# Substitutions in a minibinder for a B3/4 domain protein

The starting design is an 88-residue minibinder that rests its strands and loops against loops and helices of its target, a B3/4 domain protein from Caldalkalibacillus. All structures and binding outcomes here are predictions, with no measurements behind them.

Target sequence: MQLTIDEVITSKLPHLKIGLIRYRGATVSESPKMLKGRIELFLEQLKTEHELANISQIPQIDYFRQCFKALGISPSKYRPSSEALLRRVLQGKPFPFIHSAADVNNFVSLYYLMPCGLYDADQLSGSHLTMRLGLPGETYVSLAGKETSAEGKWITADQRGPFGSPIIDADRTKTTFNTTNMLHILYLPDRQKDDQDPLSVLQPIADLFVQMNGGDVVDMKVI

Starting design: MLYKVIFKGENNKLEAIAKLIEKNDKWAELLIELESEDVNFDFDTVTVTGKDGKEYTEPMGESADIEYDMDKNTLSVFIFTKELIEKL

In silico complex, binder last:
């Protein structure tokens, strides 16, 4: 399975780095109390450190807003998913606990303030994936259950069309309690908190995922 | 409670009636149900007429922000200025 980033994106975002992790043989369950407790403690820390009015001043949030603008996508209209999740937390809305795989993905997105997609690899069609802008008239059914226009949006597609986006993912490739093989797409920011190399986050993320969901990491790379 | 809101940008303007959804000491949320999906959201300011009948103009960014829900075609307006919050 290969992911290629289309020239339209690489020309506008020449320094963009995408992390890819593949997991095999995971067992998805209800999230353990330890994971839920760790997430809840972290959410309280976030609410102490940030205010809704100051979100745009956070370097990672600003970075992805600028990426969207460079691609011709209004970040005010089509919010990067990590920012949307942070805004939900700062508005006092509940964290969307789903299951051990999705909850790790959402926690990672908040912890690193970066869009993250986690997909059922057995629901992907073909061996070649393309990260590109959506074509005129192109649509997909989002996680919200609604047919959504992909036109001009930042998406990743398989042979059947769009399945992932830093805006909102498709329903057909979502992880479920039956998912065992997964593709993890990480949109890496130009800097991490405490000046850590943004590329160094893949191993800790993979370790957390396997700790919570079992299975094995079978591929890990940056493109 | 319904409020008149006016957004202005370099090449766009939106006038609407917004409903107060939530209010606290740090922010207020007003909700607009949009009639069209082809609205340009590149706004510089929002003006809200408060309960006192006065117009309050807030620059987008530190004083006000928006959140679009493309599933419902609604626009949430967040107000961060204490003076205007108190008039909503």
């Amino acid at each position: 399975m290969q992911l290629t980033i289309d020239e339209v994106i690489t020309s506008k975002l020449p320094h963009l780095k995408i992390g890819l992790i593949r997991y095999r043989g995971a067992t998805v369950s209800e999230s353990p109390k330890m994971l839920k407790g760790r997430i809840e403690l972290f959410l309280e820390q976030l609410k102490t450190e940030h205010e809704l009015a100051n979100i745009s001043q956070i370097p990672q949030i600003d970075y992805f807003r600028q990426c969207f603008k460079a691609l011709g996508i209004s970040p005010s209209k089509y919010r990067p998913s990590s920012e949307a999740l942070l805004r939900r937390v700062l508005q006092g809305k509940p964290f969307p606990f789903i299951h051990s795989a999705a909850d790790v993905n959402n926690f990672v997105s908040l912890y690193y303030l970066m869009p993250c997609g986690l997909y059922d690899a057995d629901q992907l069609s073909g061996s070649h994936l393309t990260m590109r802008l959506g074509l005129p008239g192109e649509t997909y059914v989002s996680l919200a259950g609604k047919e959504t226009s992909a036109e001009g949006k930042w998406i990743t597609a398989d042979q059947r069309g769009p399945f992932g986006s830093p805006i909102i993912d498709a329903d057909r490739t979502k992880t479920t309690f039956n998912t065992t093989n997964m593709l993890h797409i990480l949109y890496l920011p130009d800097r991490q908190k405490d000046d850590q190399d943004p590329l160094s986050v893949l191993q800790p993320i993979a370790d957390l995922f396997v700790q919570m969901n079992g299975g094995d990491v079978v591929d890990m790379k940056v493109i | 409670m319904l409020y008149k809101v006016i957004f202005k940008g370099e090449n766009n303007k939106l006038e609407a009636i917004a409903k107060l959804i939530e209010k606290n000491d740090k922010w207020a949320e007003l909700l607009i149900e949009l009639e069209s999906e082809d609205v340009n959201f590149d706004f510089d300011t929002v003006t809200v007429t408060g309960k006192d009948g006065k117009e309050y103009t807030e620059p987008m960014g530190e004083s006000a922000d928006i959140e679009y829900d493309m599933d419902k075609n609604t626009l949430s307006v967040f107000i961060f200025t204490k003076e205007l919050i108190e008039k909503l």

Along the binder's sixth strand, D65 forms a salt bridge with target R87, I66 makes a backbone hydrogen bond to target R79, and E67 hydrogen-bonds to target Q91. Binder F41 and Y68 lie against target K77, which also has a backbone hydrogen bond with binder E37.

Binder W27 and F78 cover target L52 and Q91, while binder F80 meets target L52 and A53. Binder M70 rests on target Y78 and I168.

Each trial alters the template, meaning the best design so far, and is judged against it.

## Trial 1: Y68K

Problem: Is the Y68K variant worth pursuing for binding?

Solution: No, it is predicted to bind far worse. Binder Y68 lies against target K77, and an aromatic ring suits both the hydrocarbon stem and the charged tip of a lysine. The substitution removes that ring and probably brings like charges together. The variant cannot be placed reliably on the target, so this explanation is an inference. The template keeps Y68.

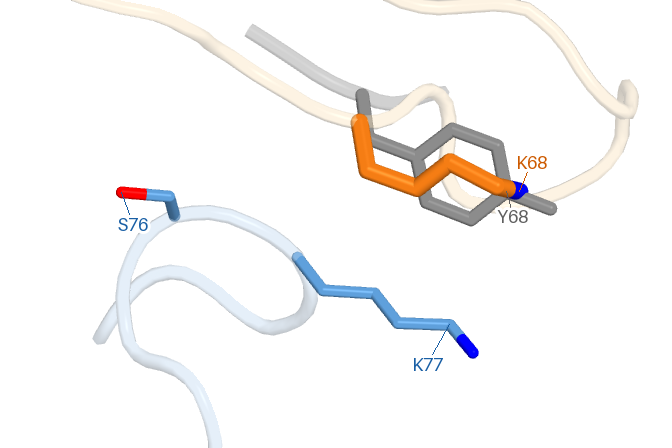
Binder Y68K near target S76 and K77, with the old side chain in gray, the new one in orange and target residues in blue. The close-ups each come from a single predicted structure, whose polar contacts are dashed; the text counts only contacts that most of the models share.

## Trial 2: F41Y and F78L

Problem: Tighter or looser binding after F41Y and F78L?

Solution: Much looser, by prediction. In the template, loop residue F41 touches target K77, and F78 on the binder's seventh strand covers target L52 and Q91. The variant has no dependable modelled position. Tyrosine adds a hydroxyl that may be hard to accommodate, while leucine offers less surface than phenylalanine. Either or both could be responsible, and neither is kept.

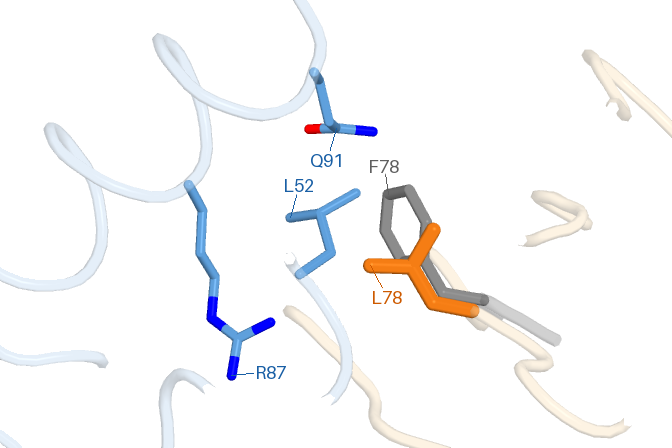
Binder F78L with target L52, R87 and Q91.

## Trial 3: Y68R

Problem: Would the Y68R variant outcompete the template for the target?

Solution: No, it is expected to lose by a wide margin. The tyrosine that lay against target K77 is gone, and again no convincing complex emerges. Arginine has a flat end that can stack, but it shares lysine's positive charge. Together, the two substitutions suggest that a cation is a poor replacement for the ring beside target K77. The template is unchanged.

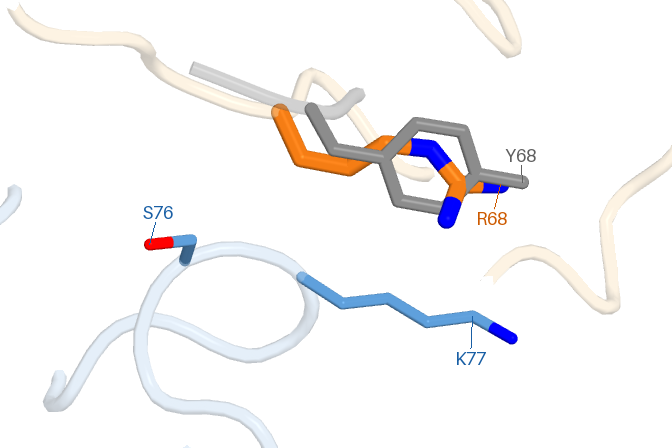
Binder Y68R with target S76 and K77.

## Trial 4: P59K

Problem: Does P59K merit pursuing for binding?

Solution: Yes, its predicted binding is better. Position 59, on the binder's fifth strand, has no lasting target contact as either proline or lysine. Elsewhere, binder E62 loses its hydrogen bond to target Q57, so the contacts do not explain the gain. Possibly the strand benefits from the backbone NH that proline lacks. P59K joins the template.

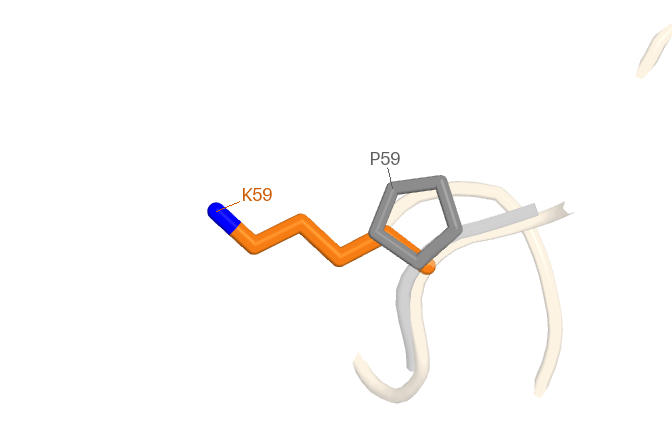
Binder P59K, with no target residue near enough to be drawn.

## Trial 5: Y68Q and D71S

Problem: Do Y68Q and D71S tighten or loosen binding?

Solution: They loosen predicted binding greatly. In the template, Y68 meets target K77 and binder loop residue D71 touches target A144; the variant's contacts are too uncertain to describe. Glutamine is neutral, so losing the ring may be costly even without added repulsion. However, serine also shortens binder position 71 and removes its charge, and the effects cannot be separated. Both substitutions are dropped.

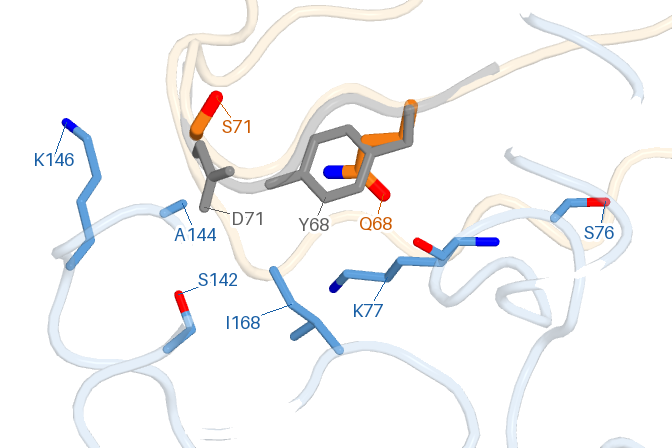
Binder Y68Q and D71S with target S76, K77, S142, A144, K146 and I168.

## Trial 6: V39Y and F41D

Problem: Would a variant with V39Y and F41D beat the template to the target?

Solution: No, the prediction is that it would lose. Binder loop position 39 keeps its backbone hydrogen bond to target K77, and the new tyrosine also leans on that lysine. Binder D41 still touches target K77, as F41 did, and adds hydrogen bonds to its backbone and to target S74 and S76.

Extra contacts need not help. Aspartate must shed water to form these bonds, which may not repay the loss of a nonpolar ring, though the bulkier Y39 could also contribute. Neither substitution is carried forward.

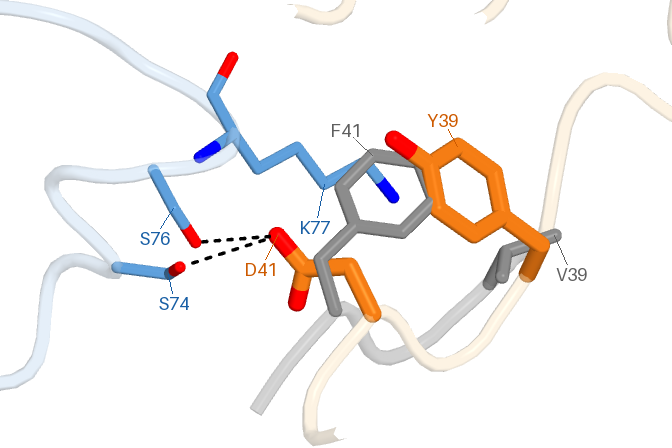
Binder V39Y and F41D with target S74, S76 and K77.

## Trial 7: F41M

Problem: Is F41M worth taking further for binding?

Solution: Yes, it is computed to bind better. Methionine rests against target K77 just as phenylalanine did, while binder I66 loses contact with target S76. No new interaction accounts for the improvement, but a flexible, nonpolar side chain may follow the lysine's stem more comfortably than a rigid ring. The template now carries P59K and F41M.

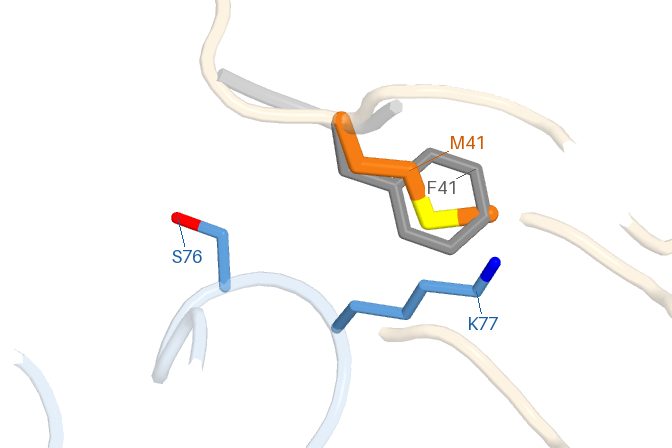
Binder F41M with target S76 and K77.

## Trial 8: G61T and Y68L

Problem: Is binding tighter or looser with G61T and Y68L?

Solution: Far looser, as modelled. Binder G61, in a loop, only grazes target S56, and threonine just brushes target S56 and R65. Binder L68 retains the contact with target K77. Elsewhere, binder D65 gains a salt bridge with target R79, and binder I66 touches target S76 again.

These additions do not explain the decline. Leucine may be an inadequate stand-in for an aromatic face, or the loop may need glycine's flexibility. The template takes neither substitution.

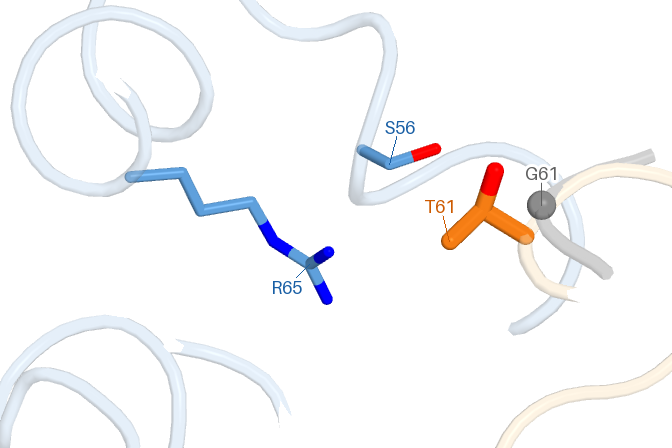
Binder G61T with target S56 and R65.

## Trial 9: D42N

Problem: Would the D42N variant win the target from the template?

Solution: No, plausibly it would lose, as its predicted binding is weaker. This binder loop position hydrogen-bonds to target S74 as either aspartate or asparagine. The two are similar in shape, which points to charge: a carboxylate may accept a stronger hydrogen bond and better complement the region around target K77. The template retains D42.

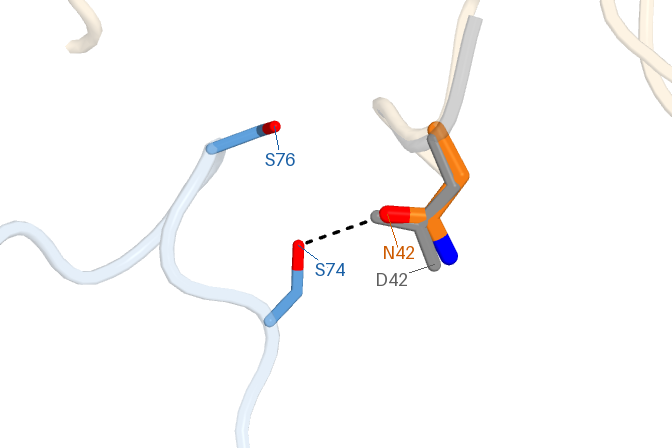
Binder D42N with target S74 and S76.

## Trial 10: V39I

Problem: Is the V39I variant worth pursuing?

Solution: Not for binding, which is predicted to stay about the same. Valine and isoleucine both make the backbone hydrogen bond from this binder loop to target K77. A main-chain interaction would plausibly be indifferent to one extra carbon on a similarly branched side chain. V39 stays in the template.

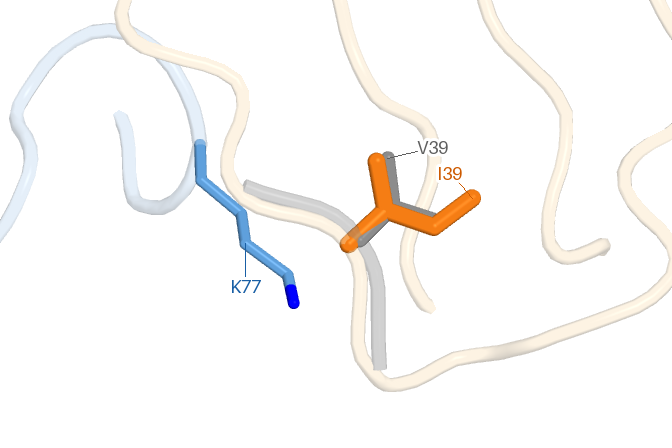
Binder V39I with target K77.

## Trial 11: W27F and E37D

Problem: Tighter or looser binding after W27F and E37D?

Solution: The prediction is much looser. Both binder loop residues become smaller. Binder W27 covers target L52 and Q91, whereas phenylalanine makes no consistent contact. Binder D37 preserves the backbone hydrogen bond to target K77 but lacks glutamate's salt bridge with target K146. Binder M70 also loses its backbone hydrogen bond to target K146.

Each substitution keeps its chemical class yet apparently sacrifices reach. Their separate costs are unknown, and both are discarded.

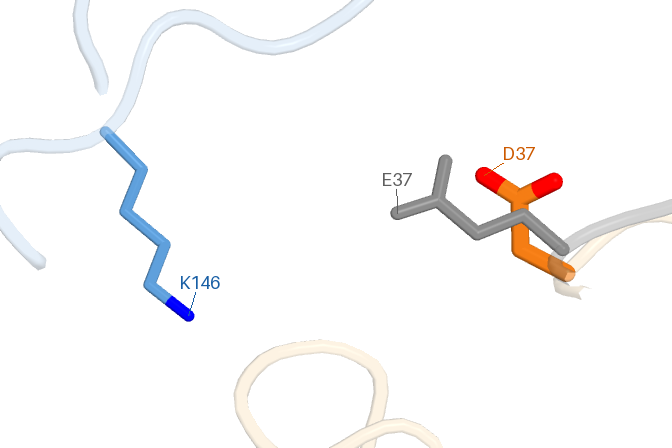
Binder E37D with target K146.

## Trial 12: M41K

Problem: Would the M41K variant outcompete the template?

Solution: No, it is predicted to fall far behind. Binder M41 lies against target K77, but with lysine in its place no trustworthy bound arrangement appears. Both side chains are long and flexible, so the likely difficulty is the new positive charge beside the target's lysine, echoing the results at binder position 68. The template keeps M41.

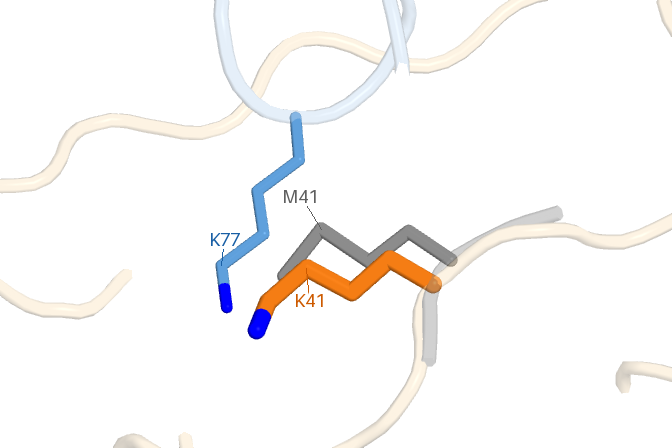
Binder M41K with target K77.

## Trial 13: I17K and L84G

Problem: Are I17K and L84G together worth pursuing for binding?

Solution: Yes, modelled binding improves. Position 17 is on the binder's second strand and position 84 is in its helix. Neither holds a contact with the target before or after substitution, so the interface offers no explanation. An indirect effect on the binder's fold is possible, but neither substitution can be credited alone. Both enter the template.

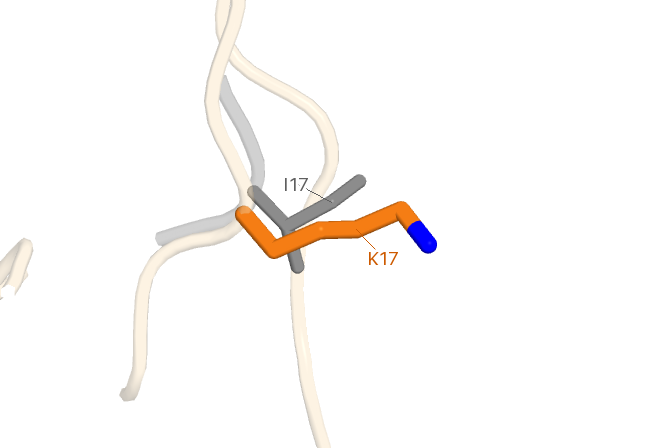
Binder I17K, with no target residue close enough to appear.

## Trial 14: F80W

Problem: Does F80W make binding tighter or looser?

Solution: Far looser, according to the prediction. Tryptophan in this binder loop touches target L52 and A53, as phenylalanine does, and binder M70 gains contact with target T148. Nothing in those contacts explains so large a drop. The bigger ring may fit this small nonpolar patch awkwardly or disturb its binder neighbours. F80 remains in the template.

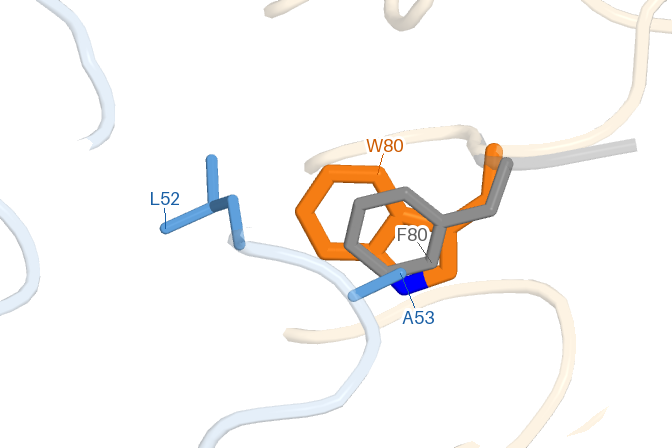
Binder F80W with target L52 and A53.

## Trial 15: W27V

Problem: Would the W27V variant displace the template from the target?

Solution: No, it is expected to lose heavily. Binder W27 spans target L52 and Q91, while valine only skims the leucine. New contacts do not compensate: binder I66 meets target S76, binder M70 meets target T148, and binder D71 hydrogen-bonds to target S142. This single substitution supports the idea that tryptophan's reach and broad surface matter, consistent with the earlier pair containing W27F. The template keeps W27.

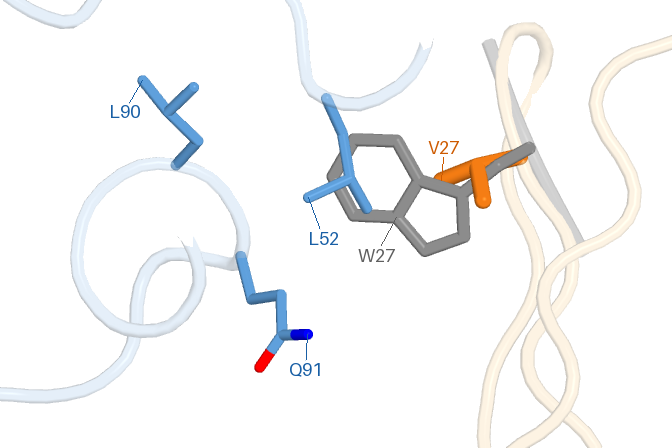
Binder W27V with target L52, L90 and Q91.

## The design with I17K, F41M, P59K and L84G

The best design overall carries these four substitutions. It is predicted to bind far better than the starting design, and its interface is modelled with confidence.

Final sequence: MLYKVIFKGENNKLEAKAKLIEKNDKWAELLIELESEDVNMDFDTVTVTGKDGKEYTEKMGESADIEYDMDKNTLSVFIFTKEGIEKL

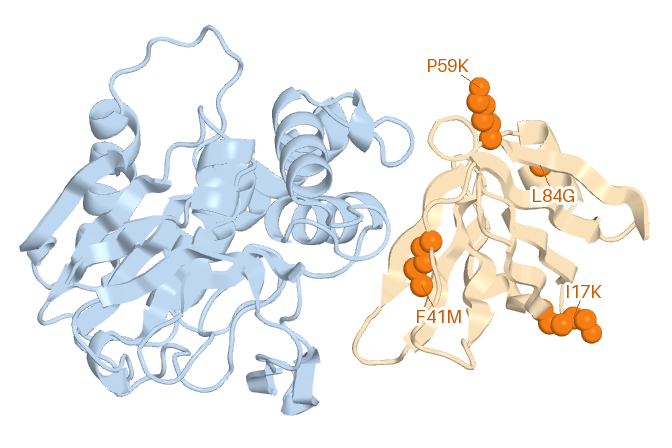
The whole final complex, with the target in pale blue, the binder in pale orange and the substitutions I17K, F41M, P59K and L84G as orange spheres.

## What this target wants from a binder

Around target K77, the predictions favor uncharged side chains with nonpolar surface: tyrosine at binder position 68 and methionine, ahead of phenylalanine, at 41. They argue strongly against positive charge at either position. Binder position 39 contributes through its backbone and accepts valine or isoleucine.

Around target L52, A53 and Q91, they favor aromatic rings of particular sizes: binder W27, F80 and probably F78, which is changed only in a pair. Shrinking W27 or enlarging F80 is best avoided.

Among polar contacts, they favor aspartate over asparagine at binder position 42, beside target S74, and probably the full reach of binder E37 toward target K146. The final model also has salt bridges from binder K26 to target E51 and binder D65 to target R87, along with the contacts of binder I66, E67 and M70, although no trial substitutes these residues.

Away from the interface, the predictions favor P59K and the I17K and L84G pair, for reasons the contacts leave open. At the interface, they favor suitable size and charge over simply adding contacts.